A binder for this site on the copper chaperone CopZ from Acholeplasma laidlawii has little bulky hydrophobic surface to grip. The site consists largely of alanine, serine, threonine and cysteine, with lysines at one end, so the problem is to pack against small side chains while satisfying hydroxyls and backbone groups. All structures and binding outcomes here are computed, and none comes from an experiment.

Target sequence: MKHENLSVKGMTCASCVASVEKATAKLDGITNVNVNLTTEKLTFDYDMDKVSIEDVKKAVKAVGYEVLTETETADEHQLRKEQENITYF

Starting minibinder sequence: SNLEDVKAKALDELVKVAEDNAKDGILDPKALDKAFKEAKDIAVKILKDNGVDDDNIKLAVKLIDADAEIRKGKTMSKEKLAAIFRATLNNLN

The 93-residue binder docks mainly through helices 3 and 4. Its Asp67, Thr88 and Asn91 all hydrogen-bond to target Ser15, while its Leu63, Ile70, Ile84 and Ala87 provide nonpolar packing. This starting design is the initial running best.

L63K/E79F is predicted to bind more weakly. Binder Leu63 originally rests against target Ser15, and Glu79 grazes target Tyr88 and Phe89. Neither replacement is placed reliably, though a charge at a packing position may be costly.

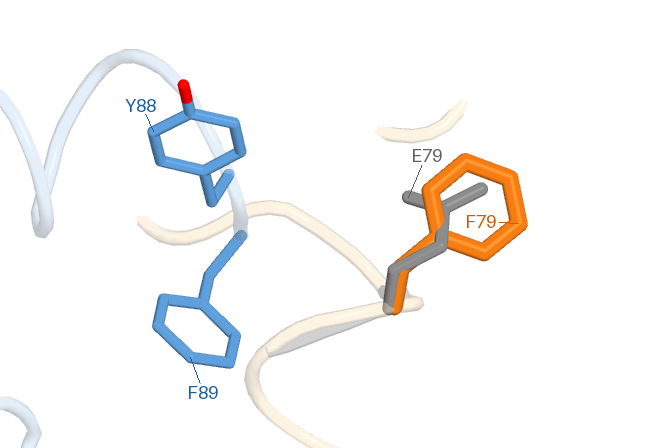
E79F is overlaid on the earlier pose near target Tyr88 and Phe89, with the old side chain gray, the new one orange and target residues blue. In every panel, a dashed line is a polar contact in that particular model; the text goes by what most predictions agree on, which may be fewer bonds.

S77P/K80D/T88I is expected to reduce affinity. The original residues hydrogen-bond to the target's Phe89 backbone, Thr12 and Ser15, respectively. Isoleucine lacks threonine's hydroxyl, but the new geometry is uncertain and no single change can be blamed.

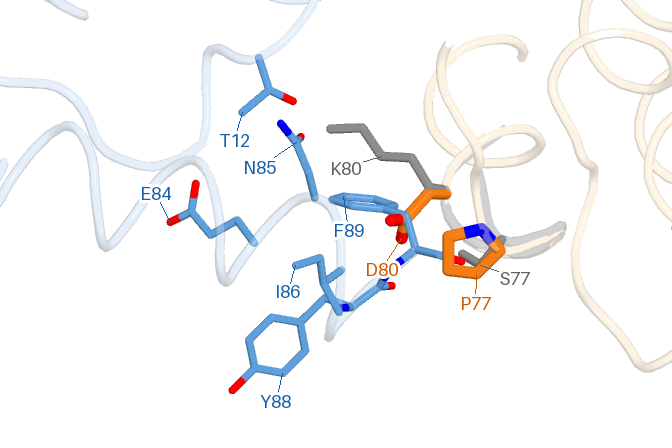
K80D and S77P are overlaid on the earlier pose near target Thr12, Asn85, Tyr88 and Phe89.

With L63E/K80R, predicted binding is weaker. A carboxylate replaces the leucine beside target Ser15, and a bulkier cation replaces the lysine bonded to target Thr12. Without a dependable pose, their effects remain unresolved.

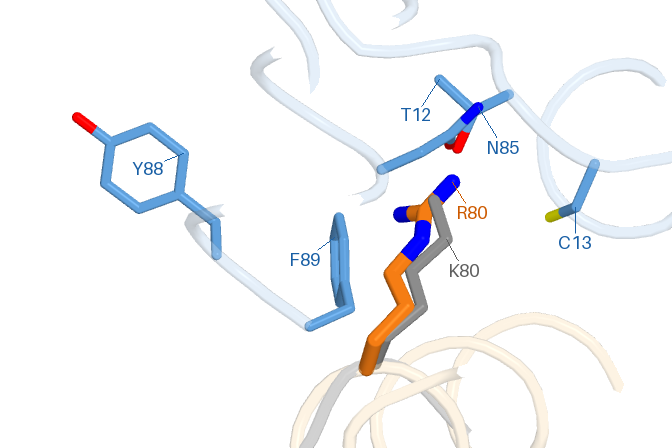
K80R is overlaid on the earlier pose near target Thr12, Cys13 and Phe89.

The I70L/I84M/N91L design is predicted to bind more weakly. Binder Ile70 originally contacts target Ala14 and Leu37, Ile84 meets target Cys13, and Asn91 bonds to target Ser15 and Ser19. The new contacts are uncertain, but leucine cannot reproduce an amide's hydrogen bonds, which may contribute.

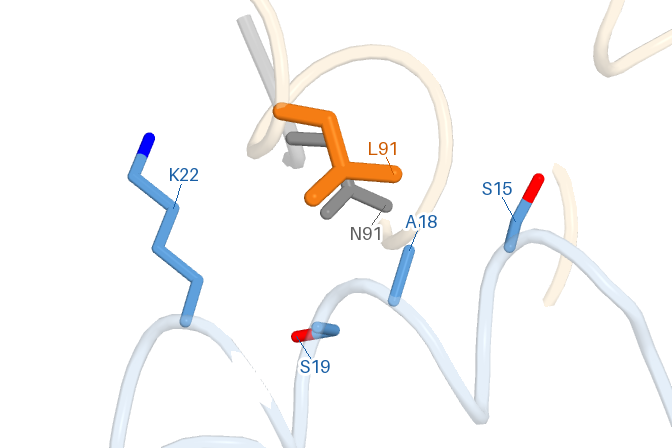
N91L appears with target Ser15, Ala18, Ser19 and Lys22.

I84A/T88I/N91Q is expected to reduce affinity. It shrinks the side chain against target Cys13, removes a hydroxyl bonded to target Ser15 and lengthens the amide beside target Ser19. Any of these could spoil the fit, and the model settles on no clear arrangement.

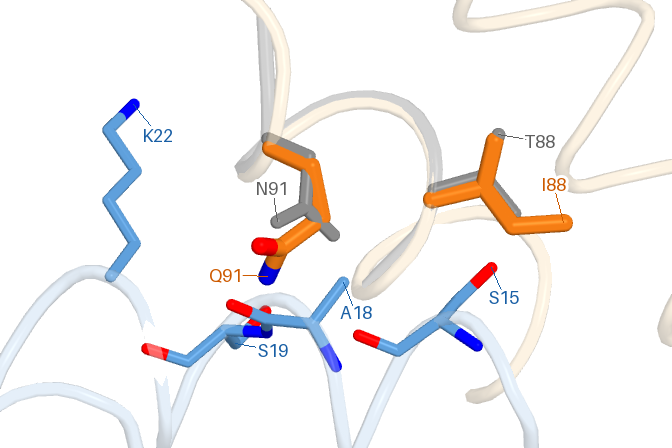
N91Q and T88I are overlaid on the earlier pose near target Ser15, Ala18, Ser19 and Lys22.

For L63Q/A66H, the prediction is weaker binding. Binder Leu63, against target Ser15, becomes polar, while Ala66, just brushing target Ala14, gains a ring. Poorer packing or crowding is plausible, although neither new residue can be located with confidence.

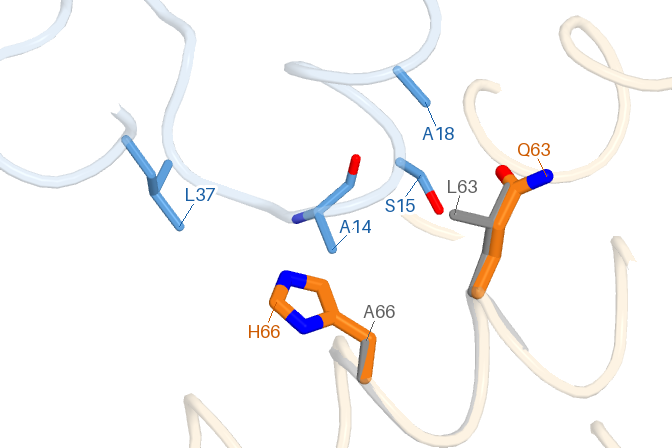
L63Q and A66H are overlaid on the earlier pose near target Ala14, Ser15, Ala18 and Leu37.

E79Q is expected to leave affinity about the same. Binder Glu79 only skims target Tyr88 and Phe89, so its charge probably matters little, though the glutamine's position is uncertain. The starting design remains the running best.

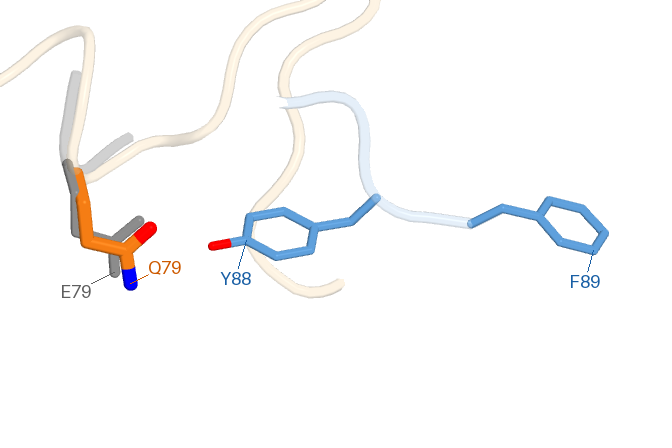
E79Q appears with target Tyr88 and Phe89.

A87V/N90D/N93E is predicted to bind more tightly and becomes the running best. On binder helix 4, Val87 keeps alanine's contact with target Ser15 using a larger side chain. Asp90 bonds through its backbone to target Lys22, which Asn90 scarcely reaches. At the binder's terminus, Asn93's hydrogen bond to that lysine gives way to Glu93, which lies against it and forms salt bridges with both target Lys22 and Lys26.

Elsewhere, binder Leu63 gains contact with target Ala18, and binder Arg71 loses its bond to target Asn85. Charge pairing is a likely source of the gain, but the three changes are not tested separately.

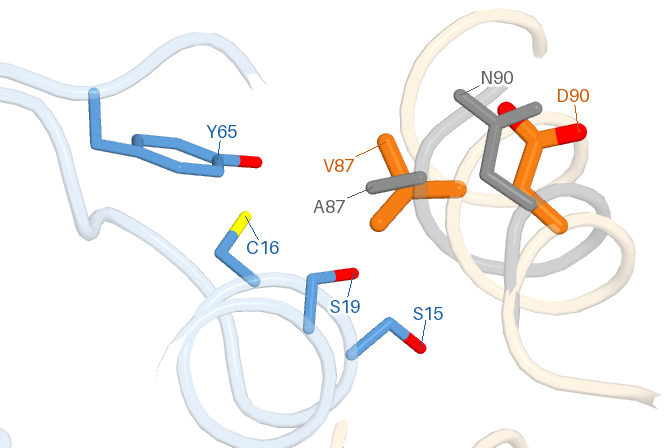
A87V and N90D appear with target Ser15, Cys16, Ser19 and Tyr65.

On this new background, A66S/I70V/L92I is expected to reduce affinity. Binder Ser66, like the alanine, hardly meets target Ala14. Shortening Ile70 to valine moves its contact from target Ala14 to Leu37, and Ile92 loses leucine's glancing contact with target Lys22. These small shifts do not clearly explain the result.

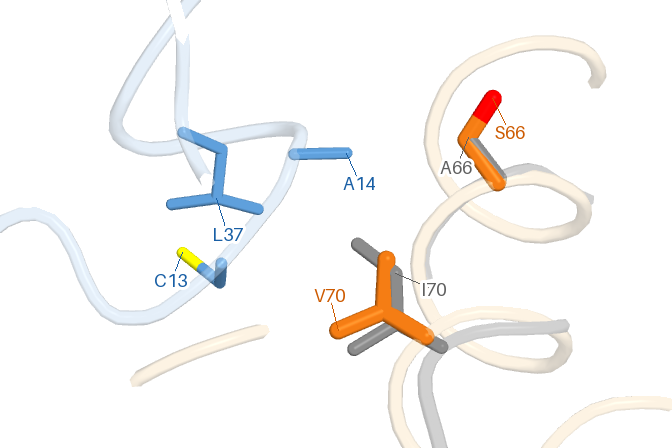
I70V and A66S appear with target Cys13, Ala14 and Leu37.

I70V/K80D is expected to enhance affinity, and both changes join the running best. Binder Val70 again trades target Ala14 for Leu37, Asp80 gives up lysine's hydrogen bond to target Thr12, and Leu63 loses its packing against target Ser15. The contacts offer no evident reason for a gain. Each change also occurs in an earlier design predicted to bind more weakly, so the accompanying residues seem to matter.

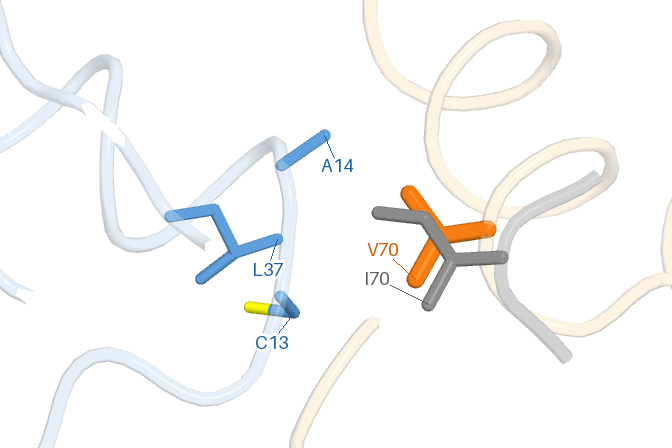
I70V appears with target Cys13, Ala14 and Leu37.

The N91M design is predicted to bind more weakly. Methionine lies along target Ala18, Ser19 and Lys22 and keeps the backbone bond to that lysine, but asparagine's bonds to target Ser15 and Ser19 disappear. This isolated change suggests that nonpolar contact does not repay the loss of the amide's hydrogen bonds.

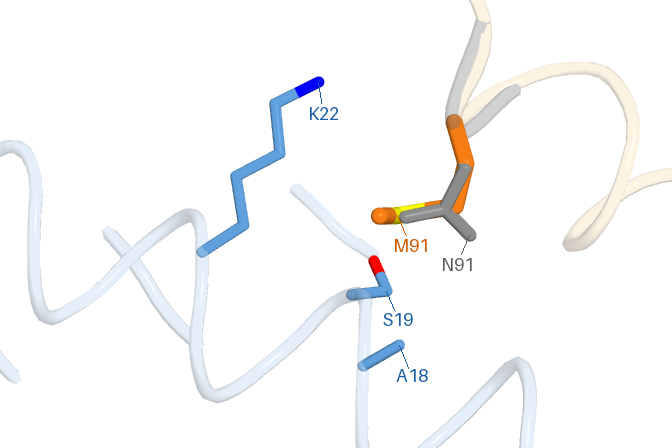
N91M appears with target Ala18, Ser19 and Lys22, with the old binder overlaid on the new pose.

L63F is expected to reduce affinity sharply. In the running best, binder Leu63 sits lightly against target Ala14, Ser15 and Ala18. Phenylalanine has no reliable placement, but its rigid ring may be too large to fit so near the target helix.

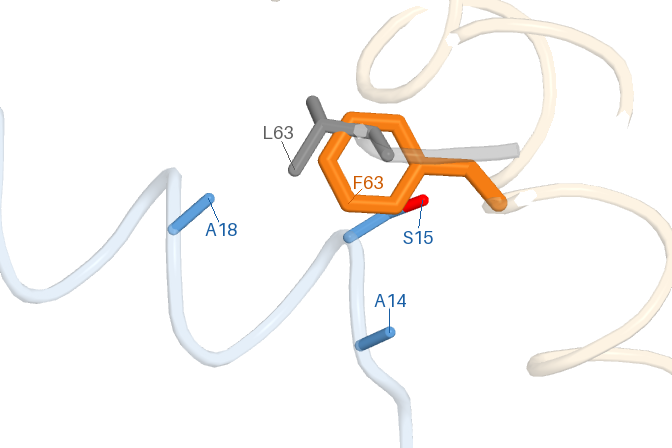
L63F appears with target Ala14, Ser15 and Ala18.

With T88I/N91M/E93N, the binder is predicted to bind far more weakly. The changes remove side chains that hydrogen-bond to target Ser15 and Ser19, along with the charge that pairs with target Lys22 and Lys26. The pose is uncertain, but a larger drop than with N91M alone suggests that Thr88, Glu93 or both contribute.

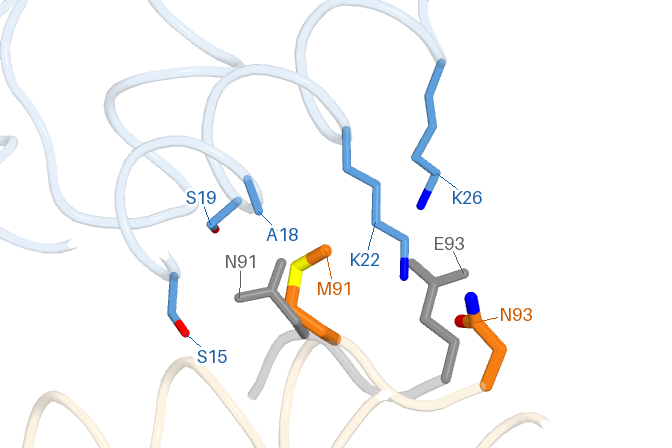
N91M and E93N appear with target Ser15, Ser19, Lys22 and Lys26.

L92D is expected to reduce affinity greatly. Binder Leu92 has no persistent target contact and the aspartate cannot be placed, so contacts do not explain this. The leucine may support the binder's own terminal structure, positioning its neighbours Asn91 and Glu93.

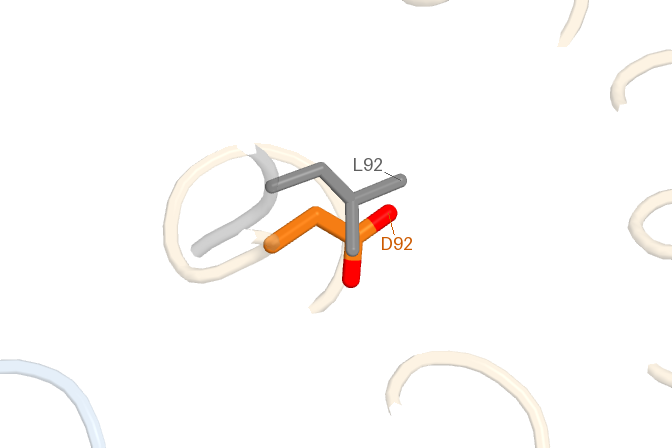
L92D is overlaid on the earlier pose, with no target residue close enough to draw.

For L63H/N91Y/E93Y, much weaker binding is predicted. Rings replace the leucine near target Ala18, the amide bonded to target Ser15 and Ser19, and the carboxylate paired with the target lysines. Crowding and lost polar contacts are both plausible, though no trustworthy pose emerges.

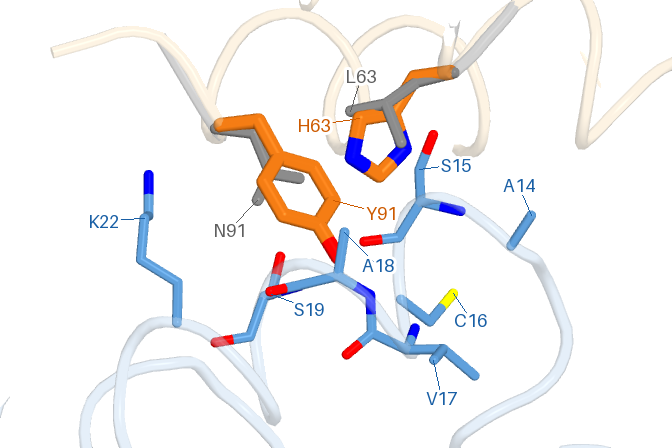
N91Y and L63H are overlaid on the earlier pose near target Ala14, Ser15, Ala18, Ser19 and Lys22.

R71Q is predicted to bind far more tightly and becomes the running best. On binder helix 3, glutamine hydrogen-bonds to the backbone of target Thr12, as arginine does. The gain belongs to this change, yet the contacts do not account for it. A shorter, neutral side chain may make the bond at less cost in lost flexibility and hydration.

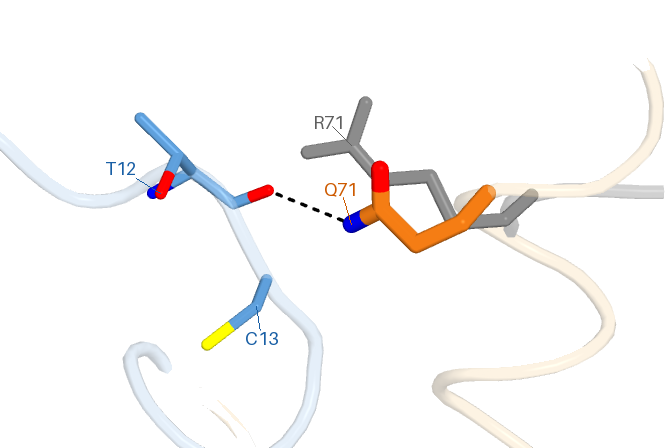
R71Q appears with target Thr12 and Cys13.

The best design overall carries I70V/R71Q/K80D/A87V/N90D/N93E. It is predicted to bind far more tightly than the starting design, with a confidently modelled interface.

Final sequence: SNLEDVKAKALDELVKVAEDNAKDGILDPKALDKAFKEAKDIAVKILKDNGVDDDNIKLAVKLIDADAEVQKGKTMSKEDLAAIFRVTLDNLE

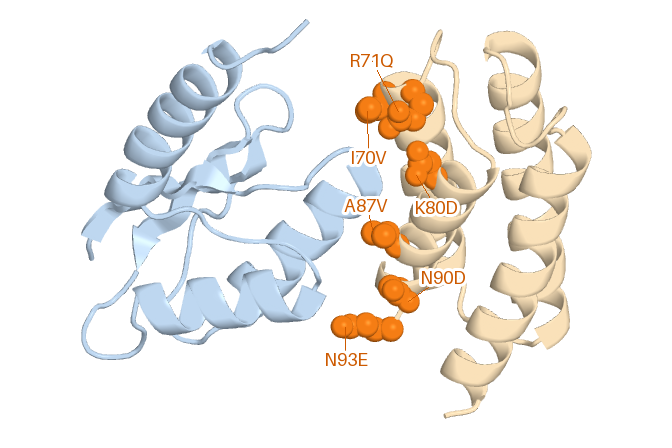
The whole final complex shows the target in pale blue and the binder in pale orange, with side chains that differ from the start as orange spheres.

The predictions favor a binder that meets this target with compact polar side chains. Binder Asp67 bonds to the target's Ala14 and Ser15 backbone and Ser15 hydroxyl, Thr88 to target Ser15, and Asn91 to target Ser15 and Ser19. Glutamine is preferred to arginine at binder position 71, facing the target's Thr12 backbone, and glutamate at 93 complements target Lys22 and Lys26. Asp67 is never varied, so its importance is inferred from contacts, while Val70, Asp80, Val87, Asp90 and Glu93 are supported only in combination.

Around these bonds, the favored design uses modest aliphatic groups: binder Leu63, Val70, Ile84 and Val87 against target Ala18, Leu37, Cys13 and Ser15, respectively. It also keeps binder Leu92 despite that residue's lack of steady target contact. The predictions argue most directly against phenylalanine at binder position 63, methionine at 91 and aspartate at 92, and more tentatively against polar residues at 63 or removing the hydroxyl at 88.